# Reshaping a minibinder for a Phytophthora beta-barrel domain

The target comes from a Phytophthora protein containing a beta-barrel domain like that of the retrovirus-related Pol polyprotein from transposon TNT 1-94.

Target sequence: MNVKAGNEFVFSATSSAQVHATTWLLDSGASCHMTDELADFVEYQELKSPISITVANGQQLPAKGRGSVRFALQSGQVIKLTDVLHVPQLDRKLVSVPALTARGVLVQFERDRATLIMAGETVGVIFRSGKLFAWSVKQLEHAQVAQVTGNSK

Starting binder: QDVEDLSPEEKKKFFQENRKIIIEEARKLVKKFKDKLSDKEFEGFEELYLIQLEIIAEYYNIKDLEKYKEEFRELYKELLQ

Folding the sequences together gives this model.
Amino acid sequence: MNVKAGNEFVFSATSSAQVHATTWLLDSGASCHMTDELADFVEYQELKSPISITVANGQQLPAKGRGSVRFALQSGQVIKLTDVLHVPQLDRKLVSVPALTARGVLVQFERDRATLIMAGETVGVIFRSGKLFAWSVKQLEHAQVAQVTGNSK
Amino acid sequence: QDVEDLSPEEKKKFFQENRKIIIEEARKLVKKFKDKLSDKEFEGFEELYLIQLEIIAEYYNIKDLEKYKEEFRELYKELLQ
């Protein structure tokens, strides 16, 4: 299970591409990233046969596909999560902490926030909601991702 | 561990500490990308910061959320000048 993270800035000079905030939960018990929404993926492949995913309450849900999702972070950096499972019946979107750390993302948990650190740089600050850490991100839909490029107006 | 064990004064203190982090992240973004992003792109990031503010305010049961949101919008507008 892998997270691909990059030091990329995505810009949209008044394009019609839709980007809006969504909320994903950090999950230290999930081995894979997951989303219920097919539209979240920038790359997607259906699984030949659905696989059964067991969620925290013991319920089993089918994963129908997998792919990649792109986030624009508060720092302006863009990261790409890979091997994200499409689980239509899931009522949440999950970012797997084990998958992040396996790719070298440091996750520092504190009382009321988690900080994501990549290559010595803070790339995200995630605030606590109840007992969970809720990551509000801008999801990029079908946008081309470029290296850090200024867009002067 | 349990936010319900915190006094109202402690809750407000911790909320303000996190609010300052949100503001500082916004300052860094604007400084890095001023004149490089469209107004619409900056509005998108503003929405993100306001959601973060809402999350931490709800966690600490802060009553004046709309006041803090208005203050953030004013600060953000000033940063973009």

The 81-residue binder lays two helices across the target, from F9 and G76 at one end, past Q74 and F127, to D112 and R113 at the other. Every structure and binding outcome here is computed, not measured. Each variant is compared with the incumbent, the best design so far.

## 1. N18→L

Binder N18, in helix 1, hydrogen-bonds to target D112 and R113 and touches F127. Is predicted binding up, down or flat with leucine?

Up, and this variant becomes the incumbent. L18 meets the same residues without those hydrogen bonds, and binder Q52 loses its bond to the target's V125 backbone. Nonpolar contact beside F127 may compensate.

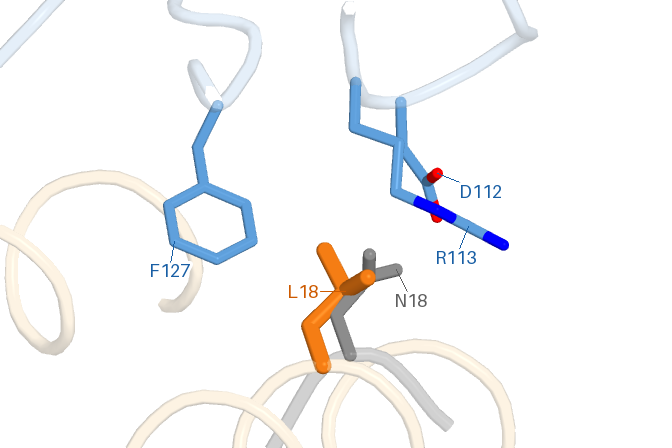
N18→L beside target D112, R113 and F127, with the old side chain gray, the new one orange and target residues blue. Only one of the repeated predictions is pictured each time, with dashes for its possible hydrogen bonds; a bond that most other predictions lack is treated as absent in the text.

## 2. Y59→R

Binder Y59, in helix 2, rests against target D112, R128 and G130. Does arginine make a stronger or a weaker predicted binder?

A much weaker one, with no reliable placement on the target. Losing the ring and bringing positive charge near R128 could both hurt.

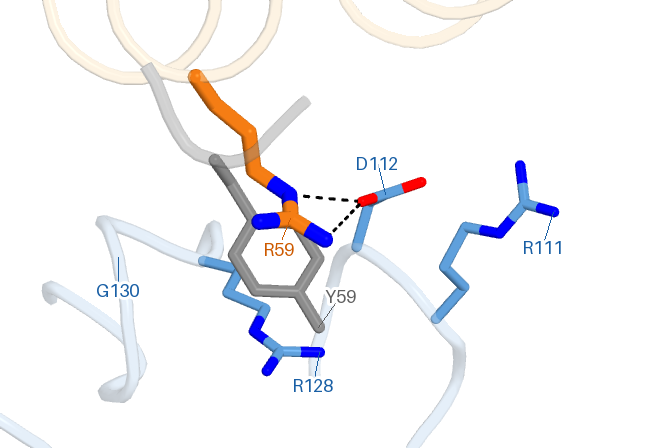
Y59→R with target R111, D112, R128 and G130.

## 3. E41→A

Binder E41, in helix 2, has a backbone hydrogen bond with target K138. How does alanine affect the computed favourability of binding?

It is essentially unaffected, so the incumbent stays. A41 makes no lasting contact, the binder shifts, and K138 leaves binder F45 while gaining a salt bridge with binder E47. These changes may cancel.

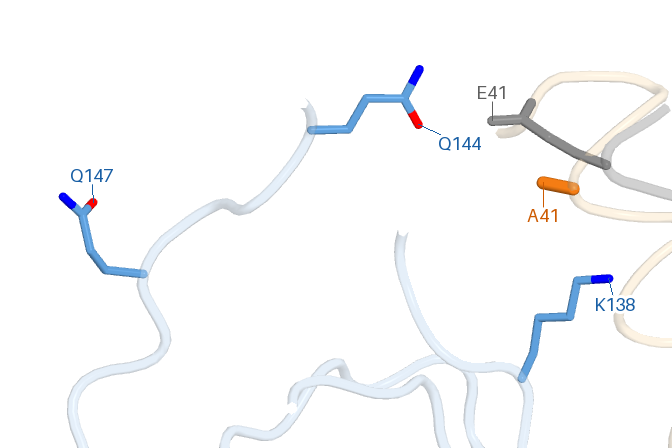
E41→A with target K138, Q144 and Q147.

## 4. F33→L and E41→K

Binder F33, in helix 1, lies against target G76, while E41 bonds with K138. Where does predicted binding go when both change?

Sharply down, and the binding position becomes uncertain. Leucine may cover the glycine poorly, or lysine may repel K138; this variant cannot separate the two.

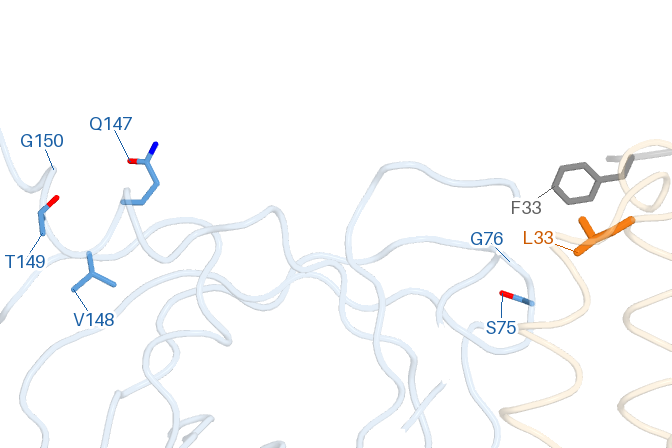
F33→L with target S75, G76 and Q147 to G150.

## 5. E25→F and I51→A

Binder E25, in helix 1, only grazes target Q74 and S75; I51, in helix 2, grazes target A21 and S136. Is the double mutant predicted to be stronger or weaker?

Stronger, and both mutations carry forward. F25 covers target Q74, S75, G124 and V125, A51 has no persistent contact, and binder F45 gains contact with A72 and G76. The ring plausibly fills unused surface, though either mutation could contribute.

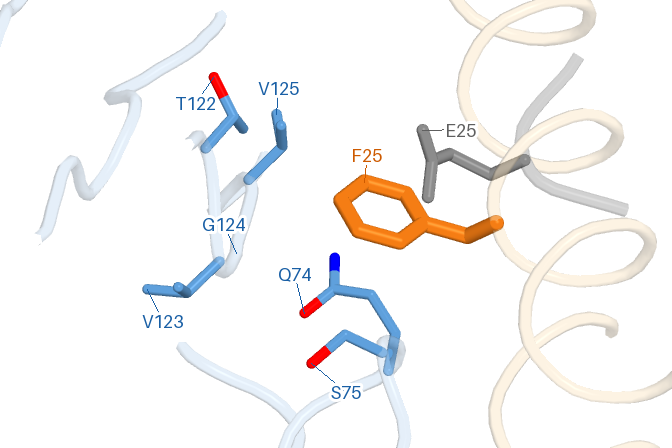
E25→F with target Q74, S75 and T122 to V125.

## 6. F25→S

Binder F25 now spans that patch from Q74 to V125. What does serine do to the computed favourability of binding?

It drops steeply. S25 reaches only Q74, and although both it and binder Q52 hydrogen-bond there, those bonds apparently cannot replace the ring's broad coverage.

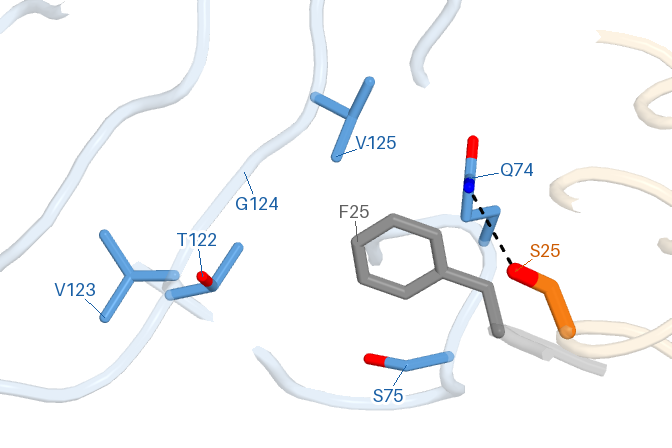
F25→S with target Q74, S75 and T122 to V125.

## 7. I56→V

Binder I56, in helix 2, leans on target F127. With valine, is predicted binding up, down or flat?

Flat, and I56 stays. Valine still reaches F127, so the extra carbon seems dispensable.

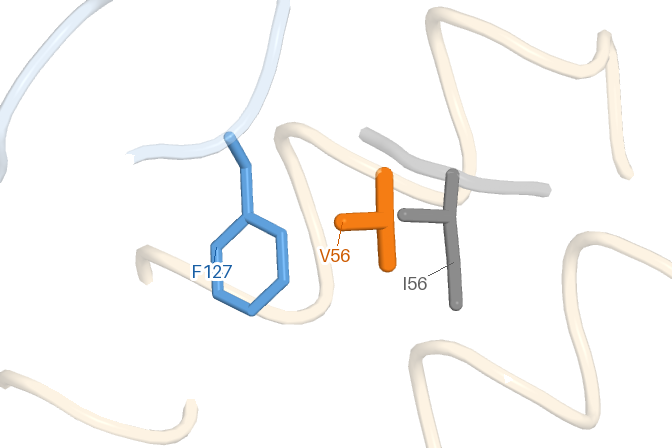
I56→V beside target F127.

## 8. L18→R and Y59→D

Binder L18 touches target D112, R113 and F127, and Y59 touches D112 and R128. Do two charged replacements give a stronger or a weaker predicted binder?

A far weaker one. R18 forms a salt bridge with D112 but sits near the like-charged R113, and D59 bonds to the G130 backbone. Binder F14, I21 and Y60 lose their packing, suggesting that this end loosens. Neither mutation can be blamed alone.

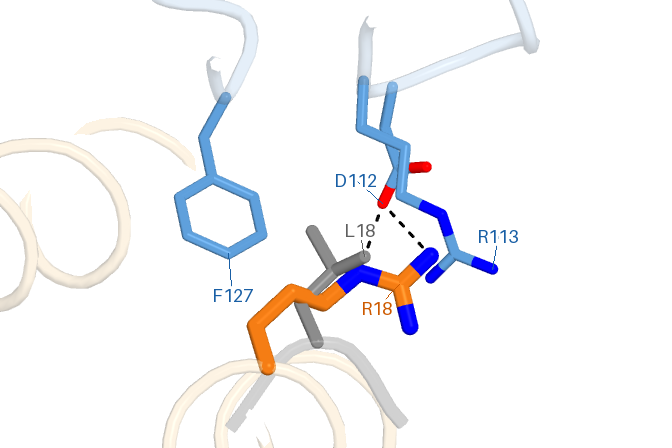
L18→R with target D112, R113 and F127.

## 9. F33→Y

Binder F33 sits against target G76. How does adding a hydroxyl affect the computed favourability of binding?

Hardly at all, and F33 is kept. Tyrosine makes the same contact, probably because either flat ring can lie against a glycine.

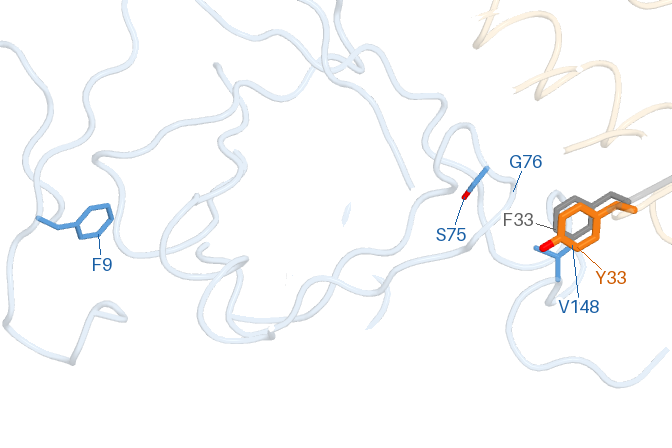
F33→Y with target F9, S75, G76 and V148.

## 10. L18→N

Binder L18, against target D112, R113 and F127, reverts to asparagine. Up, down or flat for predicted binding?

Flat, so L18 remains. N18 recovers its hydrogen bonds to D112 and R113, and binder Q52 regains its bond to the V125 backbone. Leucine's earlier advantage seems to depend on the surrounding design, and the contacts do not explain why.

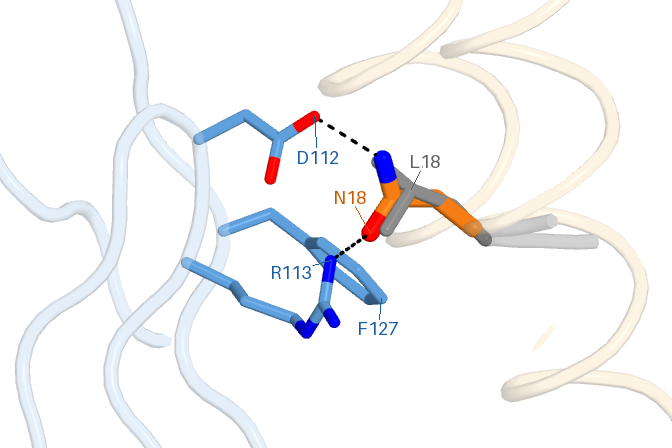
L18→N with target D112, R113 and F127.

## 11. L48→E

Binder L48, in helix 2, nestles against target Q74, V137 and K138. Is the glutamate variant predicted to be stronger or weaker?

Much weaker, with no dependable binding arrangement. Even with K138 nearby, partly burying a charge in place of leucine is probably too costly.

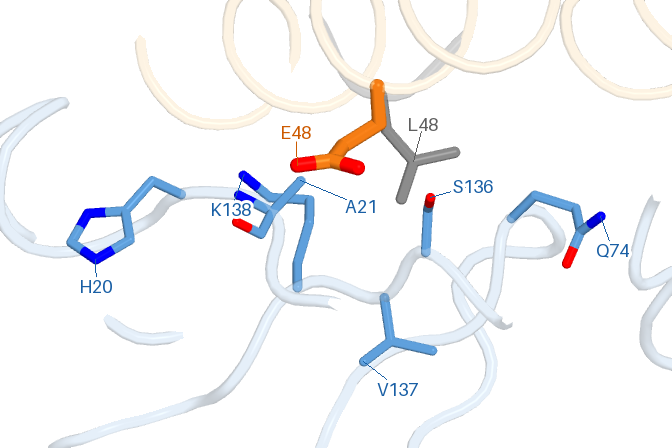
L48→E laid onto the earlier design's pose, with target H20, A21, Q74 and S136 to K138.

## 12. F33→Y and F45→L

Binder F33 touches target G76, while F45, in helix 2, reaches F11, A72, G76 and K138. What happens to the computed favourability of binding when both change?

It goes down. The binder shifts, leaving Y33 just brushing S75 and G76, and L45 just brushing L73. Since F33→Y alone changes little, losing the ring at 45 is the likelier cause.

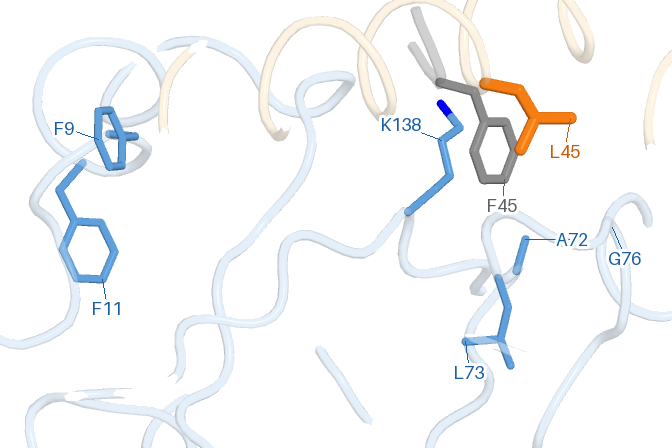
F45→L with target F9, F11, A72, L73, G76 and K138.

## 13. I22→M

Binder I22, in helix 1, presses on target F127. Which way does methionine move predicted binding?

Down. M22 holds no steady contact, perhaps because a flexible chain stays against the ring less readily than branched isoleucine.

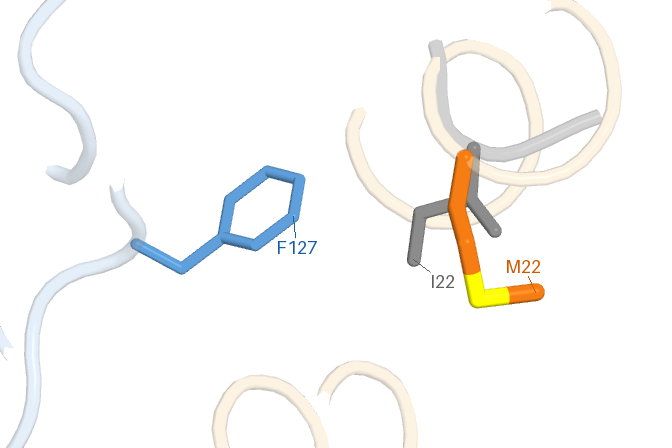
I22→M beside target F127.

## 14. Q52→D

Binder Q52, in helix 2, touches target F127. Does aspartate make a stronger or a weaker predicted binder?

A stronger one, which becomes the incumbent. D52 keeps the F127 contact and hydrogen-bonds to target Q74, although binder L48 loses touch with K138. The short carboxylate may be well placed to accept a bond from the glutamine's amide.

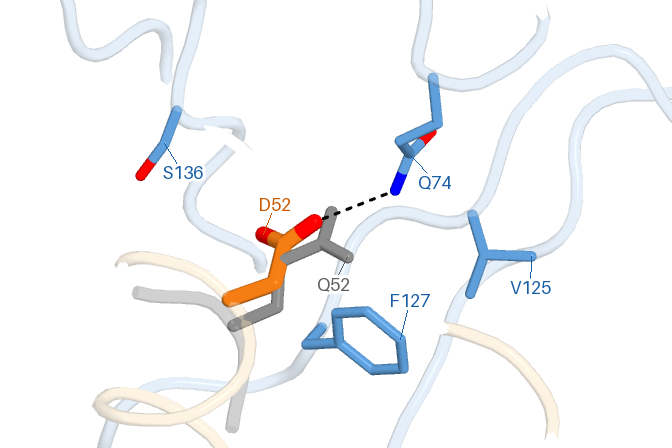
Q52→D with target Q74, V125, F127 and S136.

## 15. F14→V and E41→I

Binder F14, in helix 1, lies against target R111; E41 now only skims target E141, Q144 and V145. How do these mutations affect the computed favourability of binding?

It falls. I41 gains contact with Q144, Q147 and V148, but V14 only brushes D112, and binder F33 leaves G76. The lost ring contacts may outweigh the gains, though neither mutation is tested alone.

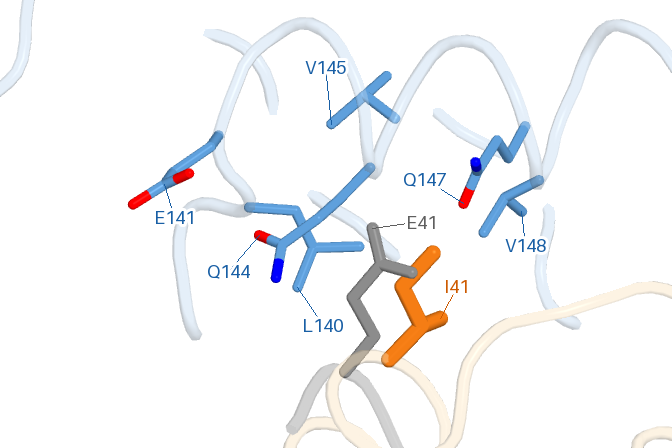
E41→I with target L140, E141, Q144, V145, Q147 and V148.

## 16. K36→G

Binder K36, in the loop between helices 1 and 2, has no regular target contact. Is predicted binding up, down or flat with glycine?

Far down, and the binder can no longer be placed with confidence. Contacts do not explain this; glycine may loosen the loop that positions the helices.

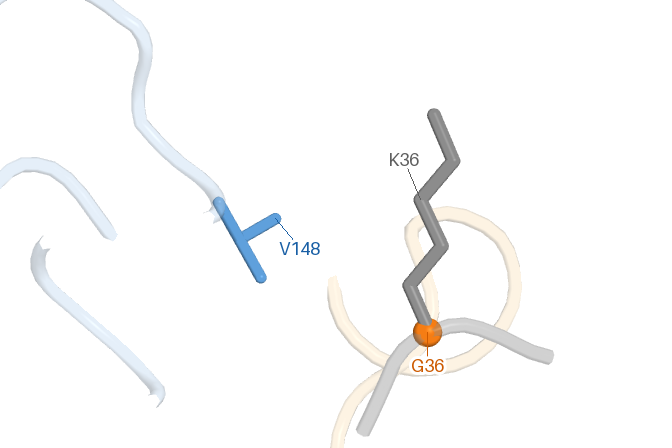
K36→G laid onto the earlier design's pose, with target V148.

## What this target wants

The best design is variant 14, carrying N18→L, E25→F, I51→A and Q52→D. It is predicted to bind far better than the start, with a confidently modelled interface.

Final binder: QDVEDLSPEEKKKFFQELRKIIIEFARKLVKKFKDKLSDKEFEGFEELYLADLEIIAEYYNIKDLEKYKEEFRELYKELLQ

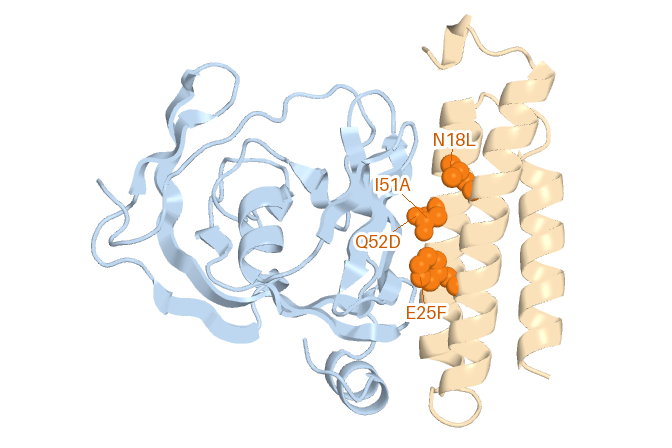
The final complex, with the target pale blue, the binder pale orange and side chains that differ from the start as orange spheres.

The predictions favor nonpolar cover around target F127, from binder I22, I55 and either isoleucine or valine at 56, with leucine or asparagine at 18. Around target Q74, they favor a broad ring at binder 25, leucine at 48 and a hydrogen-bonding aspartate at 52. Near target G76, phenylalanine or tyrosine suits binder 33, and phenylalanine appears to matter at 45. Along target R111 to R113, they favor keeping binder Y59 and, less certainly, F14. Binder I21, Y49 and Y60 also contact the target but, like I55, are untested.

The predictions argue against charge at binder 48 or 59, serine at 25, methionine at 22 and glycine at loop position 36. An added hydrogen bond or salt bridge seems to pay off only when the surrounding packing largely survives.